Mutating an antibody against a Nostocales iron ABC transporter substrate-binding protein

The target, possibly one domain of the full protein: MGNITFVKENQEVIAADGANLRQKALQNNIDIYKLFGKMMNCGGYGQCGCCVVEVVEGMENLSPRTDAENRLLKKKPENCRLACQTLVNGPVSVVTKP

The starting antibody Fv: VH: EVQLVESGGGLVQPGGSLRLSCAASEFTVSSSIISWVRQAPGKGLEWVSVILDTGSTYYADSVKGRFTISRDNSKNTLYLQMNSLRAEDTGVYYCARYEFGNGGYWGQGTLVTVSS VL: DIQMTQSPSSLSASVGDRVTITCQASQDINSDKNWYQQKPGKAPKLLIFDVDNLLTGVPSRFSASGSGTDFTFTISSLQPEDIATYYCHQGDDDSETFGQGTRLEIK

The two are predicted to dock like this:
Amino acid sequence: MGNITFVKENQEVIAADGANLRQKALQNNIDIYKLFGKMMNCGGYGQCGCCVVEVVEGMENLSPRTDAENRLLKKKPENCRLACQTLVNGPVSVVTKP
Amino acid sequence: EVQLVESGGGLVQPGGSLRLSCAASEFTVSSSIISWVRQAPGKGLEWVSVILDTGSTYYADSVKGRFTISRDNSKNTLYLQMNSLRAEDTGVYYCARYEFGNGGYWGQGTLVTVSS
Amino acid sequence: DIQMTQSPSSLSASVGDRVTITCQASQDINSDKNWYQQKPGKAPKLLIFDVDNLLTGVPSRFSASGSGTDFTFTISSLQPEDIATYYCHQGDDDSETFGQGTRLEIK
């Protein structure tokens, strides 16, 4: 169990190991989508690339990158993840809408 | 199929008012993010206003204080109340909604002409 | 409000040509950067959102990139059906801005 820190929102969320980062953000009213992402997101199926977060601390506590992430984040900084593809297994700090 | 149909356009004198409607089918306006975008004849697109799924409303600086976006959930219809109209408000007014997997849904537009 | 300035204003090219349109934002703000296509007599259509994400069904010859204030839209091999006016666009929760448009024609 560990805290997910949403840096911009100044909010900590308690997450059990294996928690989906997108789901935890949405359940806690964390705004992870820009305007068009709110309308255009794929529902968390790893098809659109809308749910990008930047990992500031705790990358080692996250599940490995998926094939979808490798494809969709090809041109993004290496510390970016797709929230819908990311499971949290310990403390992590993320920046939404980087 | 999702459809948006604009209506209420017409000829109006400067200083006048019009209310535009955007009737929606196959989706619910109360849970959607929908924009008004206008286009002067032979000119480019200009964003006018948006209503978010939360109900929050925002406006371009050029229309702030004169235009009001709203919705009537019982009629599944979006409105744009336009007051103190000016010649530069002339154009075709579109309502637009987007969804994943396509280029979005835009109506055919309704023409507003502001002329003395 | 932020300004989006496109270049060029119009462009004439042959089928098979690589076409590039640029767009410059007046400020570097963290907002969605998007590209629209408007064919003559039709409502606009979103092609690319959030800098470089193609919508499903948009041909792979379309692409876009950019960061900061500088954004680029490319058609790798122009086709006859690509005749349109193209707009760059930015949007966040409280405002949107379109570029002035680039009219693309086939020679």
């Amino acid at each position: 169990m560990g805290n997910i820190t949403f840096v911009k929102e100044n909010q900590e969320v308690i997450a059990a190991d294996g928690a989906n980062l997108r789901q935890k953000a949405l359940q806690n009213n964390i705004d992870i989508y820009k305007l068009f992402g709110k309308m255009m997101n794929c529902g968390g199926y790893g098809q659109c690339g809308c749910c990008v977060v930047e990992v500031v601390e705790g990358m080692e506590n996250l599940s490995p990158r998926t094939d979808a992430e490798n494809r969709l984040l090809k041109k993004k900084p290496e510390n970016c993840r797709l929230a819908c593809q990311t499971l949290v297994n310990g403390p992590v700090s993320v920046v939404t809408k980087p | 199929e999702v459809q948006l149909v604009e209506s209420g356009g017409g000829l109006v004198q400067p200083g006048g008012s019009l209310r535009l409607s955007c009737a929606a089918s196959e989706f619910t306006v109360s849970s959607s993010i929908i924009s008004w975008v206008r286009q002067a004849p032979g000119k480019g697109l200009e964003w006018v206003s948006v209503i978010l799924d939360t109900g929050s409303t925002y406006y371009a600086d050029s229309v702030k204080g004169r235009f009001t976006i709203s919705r009537d959930n019982s009629k599944n219809t979006l409105y744009l109340q336009m007051n103190s109209l000016r010649a530069e408000d002339t154009g075709v007014y579109y309502c637009a909604r987007y969804e994943f997997g396509n280029g979005g849904y835009w109506g055919q537009g309704t023409l507003v002409t502001v002329s003395s | 409000d932020i300004q989006m300035t496109q270049s060029p204003s119009s462009l004439s090219a042959s089928v098979g040509d690589r076409v590039t349109i640029t767009c410059q934002a007046s400020q570097d703000i963290n907002s969605d950067k998007n590209w629209y296509q408007q064919k003559p007599g039709k409502a606009p259509k979103l092609l690319i959102f959030d800098v470089d994400n193609l919508l499903t069904g948009v041909p792979s010859r379309f692409s876009a990139s950019g960061s900061g204030t500088d954004f680029t839209f490319t058609i790798s091999s122009l086709q006859p059906e690509d005749i349109a006016t193209y707009y760059c666009h930015q949007g966040d929760d409280d405002s949107e801005t379109f570029g002035q448009g680039t009219r693309l024609e086939i020679k």

The site is a helical stretch of the target, L35 to M40, with nearby loop residues including K34, C42, Q47 and K97. At the start, F36 lies against heavy Y98 and light D32, N34, L46 and H89. Heavy I33 covers K38 and M39, while heavy F100 spans M40 to C42, Q47 and C48. Antibody residues are marked heavy or light and numbered sequentially along each chain; unmarked residues are the target's. All structures and binding effects here are computed, not observed.

The first variant, light N30S, D32A, D93K and E96D, comes out behind the start in the prediction. It has no reliable pose, so I can only infer that it misses the hydrogen bonds from light N30 to K34 and from light D32 to the F36 backbone.

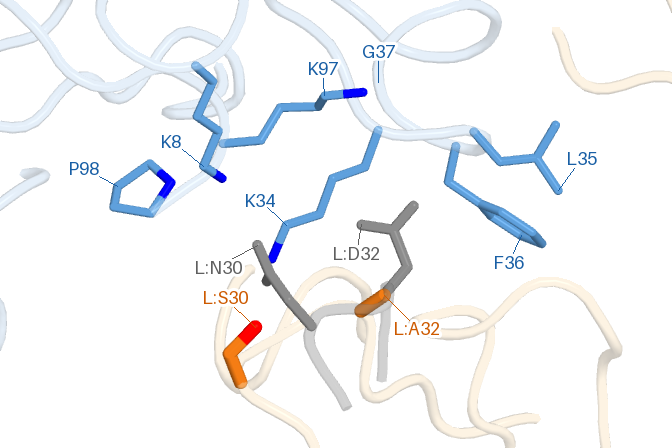
Light N30S and D32A laid onto the earlier pose near K34, F36 and K97, with old side chains gray, new ones orange and target residues blue. These views use one predicted model apiece and draw its polar contacts as dashes; the discussion ignores those that don't recur across predictions.

Heavy I33M and F100V with light D50K and E96S are predicted to destabilize the complex. The pose is again uncertain, but valine probably cannot cover the surface that the heavy F100 ring does.

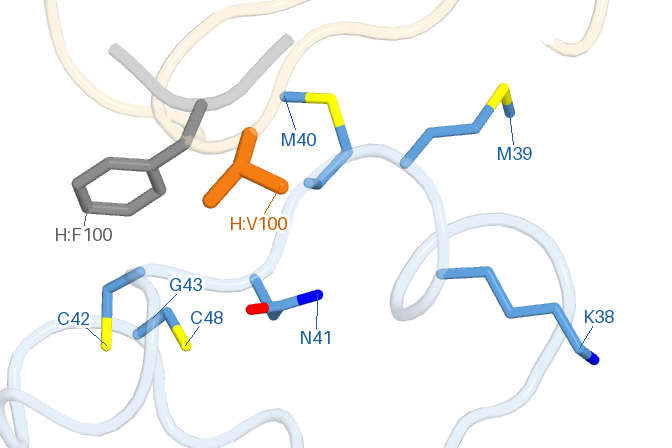
Heavy F100V laid onto the earlier pose beside M40, N41, C42 and C48.

With light D92G, S95L and E96G, predicted affinity is essentially unchanged, and the start is kept. No dependable pose emerges, though the original residues offer little to lose beyond modest contact with L35.

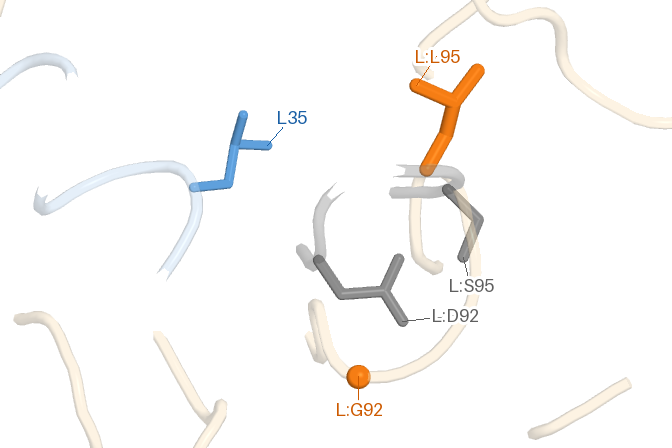
Light S95L and D92G laid onto the earlier pose near L35.

Heavy Y98F and G103T with light D32Y come out ahead in the prediction, making this the best design so far. Light Y32 gives up the aspartate's hydrogen bond to F36 but lies against K34, F36, G37 and C50, plausibly because a broad ring suits this largely nonpolar patch. Heavy F98 keeps M39 and M40 while losing F36, and heavy T103 makes no steady contact. Elsewhere, heavy Y58 gains L35. The mutations arrive together, so none can claim the credit.

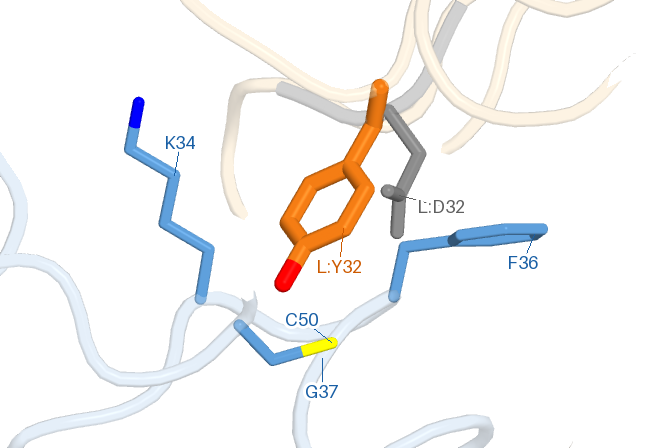
Light D32Y beside K34, F36, G37 and C50, with the old binder laid onto the new pose.

On that background, predicted affinity is lower for heavy I33N with light N34S and G91H. The placement is unreliable, but asparagine seems a poor substitute for isoleucine against M39 and the hydrocarbon stem of K38, and serine may fall short of F36.

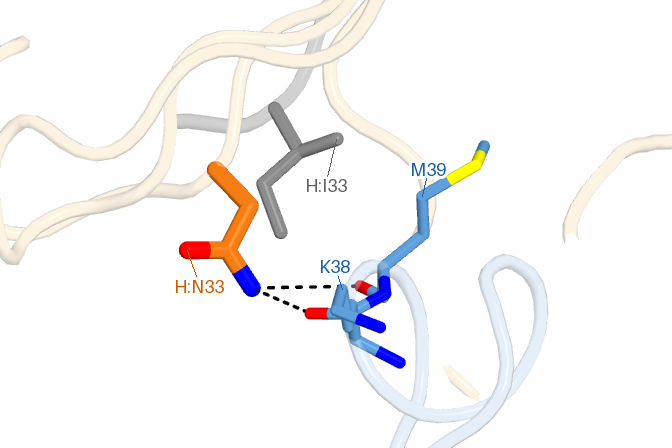
Heavy I33N beside K38 and M39.

Heavy F98Y and F100L with light Y32E and D94F fall far behind in the prediction. There is no trustworthy pose to inspect. Removing two interface rings, heavy F100 and light Y32, is a likely cost, especially as glutamate brings a charge toward F36.

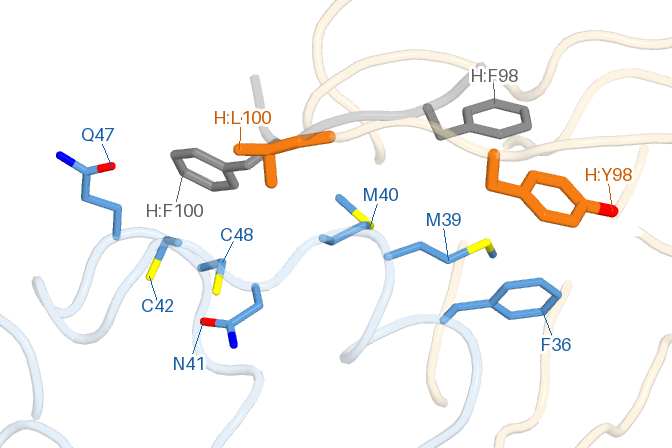
Heavy F100L and F98Y near F36, M39, M40, C42 and Q47.

Heavy F100Y with light I29D, S95L and E96G is predicted to stabilize the complex greatly, and all four are carried forward. Heavy Y100 still covers M40 and C42 and now hydrogen-bonds to Q47. Light L95 settles against L35, which serine only grazed, and light D29 has no steady contact. Light G96 leaves F36 while heavy W47 picks it up, so dropping the glutamate may make room for a more suitable nonpolar neighbour. The two CDR-L3 mutations made no net difference alongside light D92G earlier, so their context may matter.

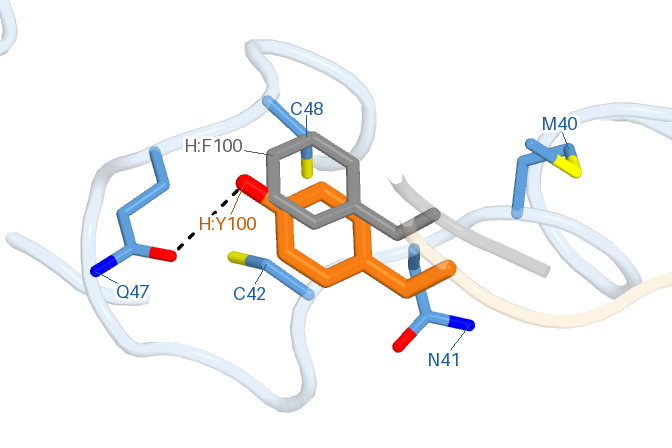
Heavy F100Y beside M40, N41, C42, Q47 and C48.

Predicted affinity is much lower with heavy Y58G and light D94V and L95I. No pose is convincing, but heavy Y58 and light L95 both cover L35, and glycine leaves no side chain to do so.

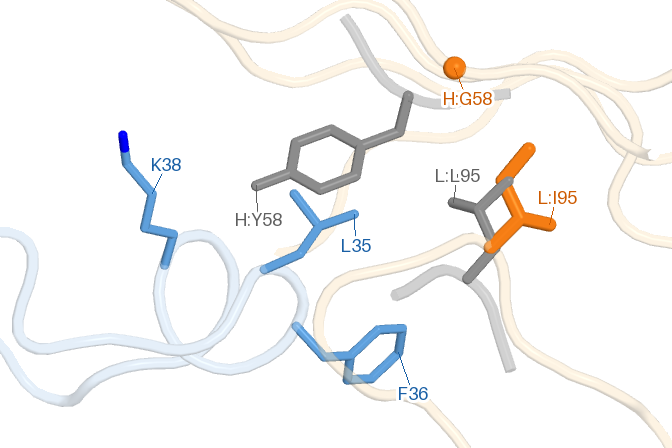
Light L95I and heavy Y58G near L35, F36 and K38.

Heavy I33D and N102F with light L95F also come out far behind in the prediction, without a settled pose. Aspartate might seem a partner for K38, but it removes the nonpolar contact that heavy I33 makes with both K38 and M39.

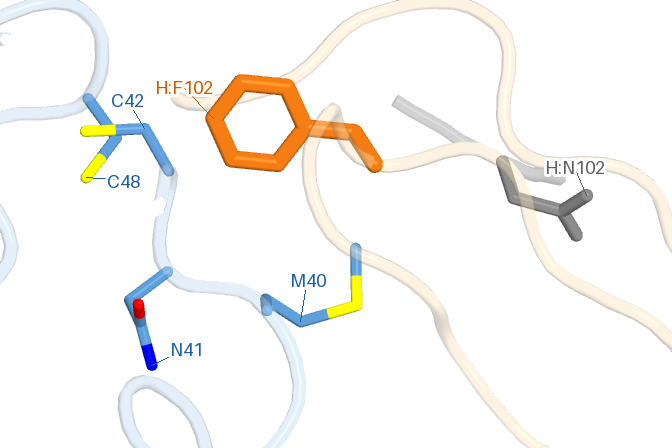
Heavy N102F near M40, N41, C42 and C48.

Heavy F98H with light D50G, D93T and D94E is predicted to destabilize the complex severely. The more polar heavy H98 keeps M39 but loses M40. Light D93, despite sitting near the like-charged D31, forms salt bridges with K38 and K97 and a hydrogen bond to the L35 backbone; threonine loses all three. New backbone hydrogen bonds elsewhere apparently do not compensate.

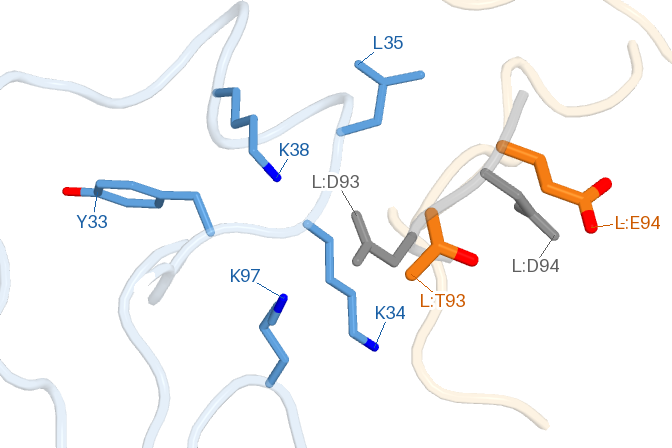
Light D93T and D94E near K34, L35, K38 and K97.

For heavy G101T with light N30Y and H89F, predicted affinity is far lower. Light N30 hydrogen-bonds to K34 through its own backbone and also to the P98 backbone, whereas tyrosine rests on K76 instead, perhaps too bulky for the original spot. Light F89 retains F36, but heavy W47 loses it, and heavy T101 has no steady contact.

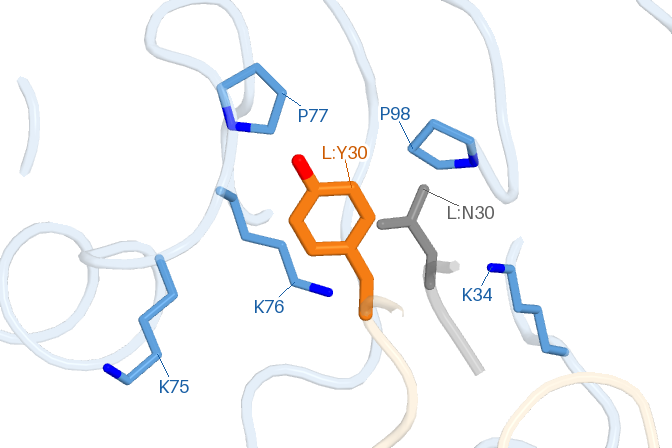
Light N30Y near K34, K76 and P98.

The prediction puts heavy V50I, F98I and E99G with light G91R well behind, by a large margin. Heavy I50 loses L35 and heavy I98 loses M40, both retaining only M39. Light R91 reaches F36 and M39, but may pay for bringing a charge among them.

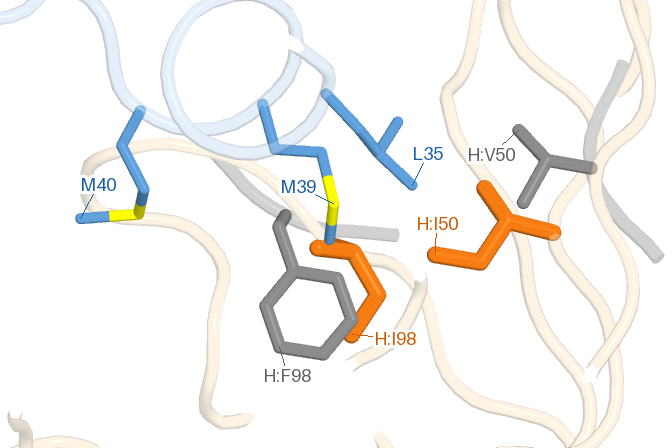
Heavy V50I and F98I beside L35, M39 and M40.

Heavy Y100F with light N53M and D92G is predicted to stabilize the complex and becomes the best design so far. Heavy F100 covers M40 to C42 and Q47 without the hydroxyl, so that hydrogen bond appears dispensable. Light M53 only brushes Q47. Light G92 trades a salt bridge with K34 for backbone-to-backbone hydrogen bonds with L35 and F36, perhaps because glycine lets the loop approach closely. Light D93 loses its bridge to K38 but also escapes D31.

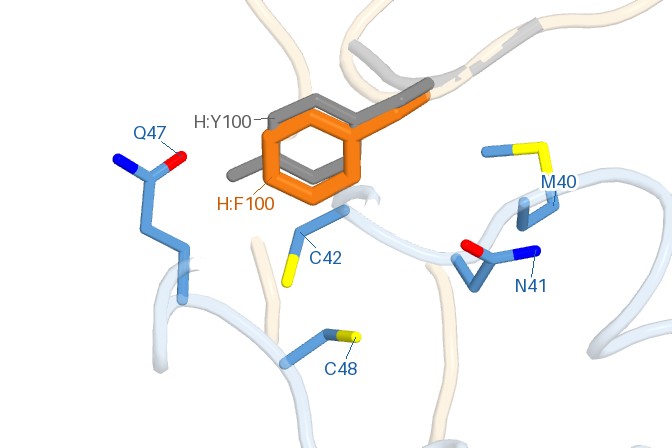
Heavy Y100F beside M40, N41, C42, Q47 and C48.

Heavy L52F with light N30S and L95I gives much lower predicted affinity. Heavy F52 extends from K38 to L35 and M39, and light S30 keeps hydrogen bonds to K34 and P98, so the local contacts hardly explain the drop. The cost may lie nearby, where heavy I33 loses K38 and light D93 loses its hydrogen bond to L35.

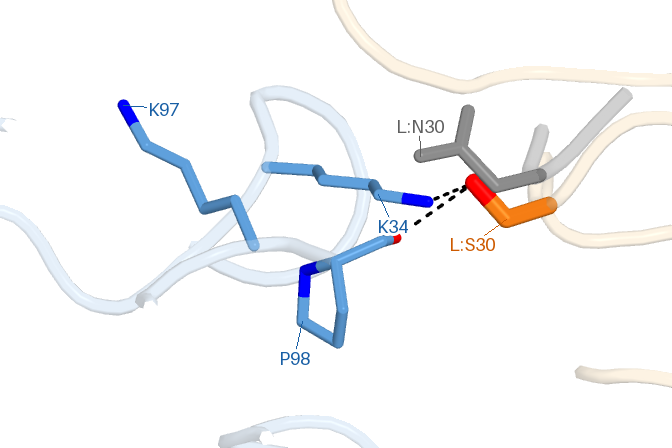
Light N30S beside K34, K97 and P98.

Heavy F100W with light N30Y and G92Y lands far behind in the prediction. Tryptophan keeps the phenylalanine's contacts and adds C48, so the trouble may lie in the light chain. Light Y92 rests on K34 but forfeits the backbone pairing, light Y30 again turns to K76, and light Y32 loses F36 and G37.

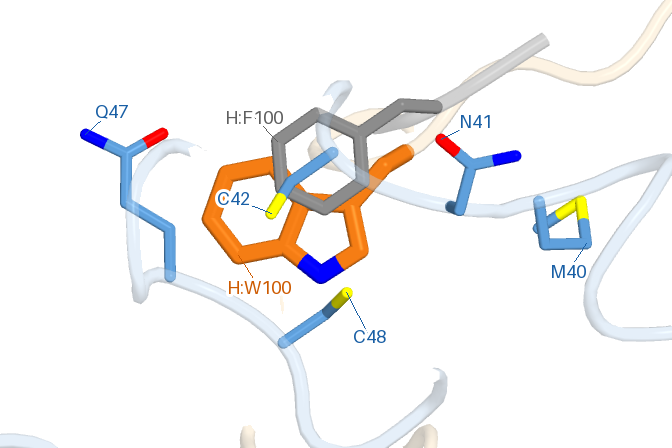
Heavy F100W beside M40, N41, C42, Q47 and C48.

The best design overall carries heavy Y98F and G103T and light I29D, D32Y, N53M, D92G, S95L and E96G, with heavy F100 restored. It comes out far ahead of the start in the prediction, with a confidently modelled interface.

Its sequence: VH: EVQLVESGGGLVQPGGSLRLSCAASEFTVSSSIISWVRQAPGKGLEWVSVILDTGSTYYADSVKGRFTISRDNSKNTLYLQMNSLRAEDTGVYYCARFEFGNTGYWGQGTLVTVSS VL: DIQMTQSPSSLSASVGDRVTITCQASQDDNSYKNWYQQKPGKAPKLLIFDVDMLLTGVPSRFSASGSGTDFTFTISSLQPEDIATYYCHQGGDDLGTFGQGTRLEIK

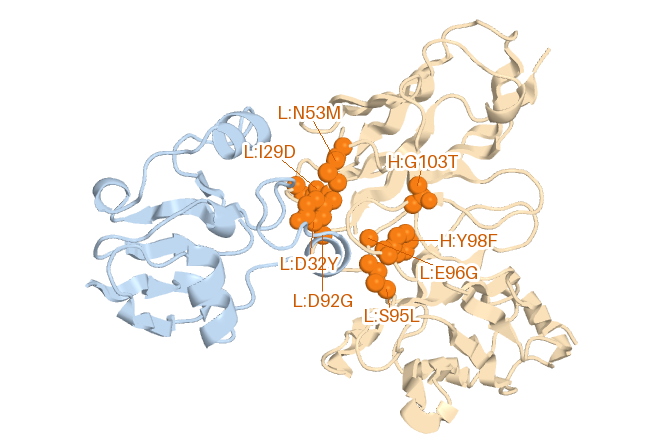
The whole final complex, with side chains that differ from the start shown as spheres.

For this target, the predictions favor nonpolar and aromatic cover over the helix: light Y32, F49 and H89 and heavy W47 around F36, heavy Y58 on L35, heavy I33 on K38 and M39, and heavy F98 on M40. Phenylalanine or tyrosine at heavy 100 suits the loop beyond. The favored polar contacts come from light N30 at K34 and P98, light D93 at K97 and L35, and the backbone of a glycine at light 92. The predictions argue against polar residues at heavy 33, smaller aliphatic ones at heavy 98 or 100, bulky rings at light 30 or 92, and removing the charge at light 93. Every variant changes several residues, so each preference is an inference from combinations.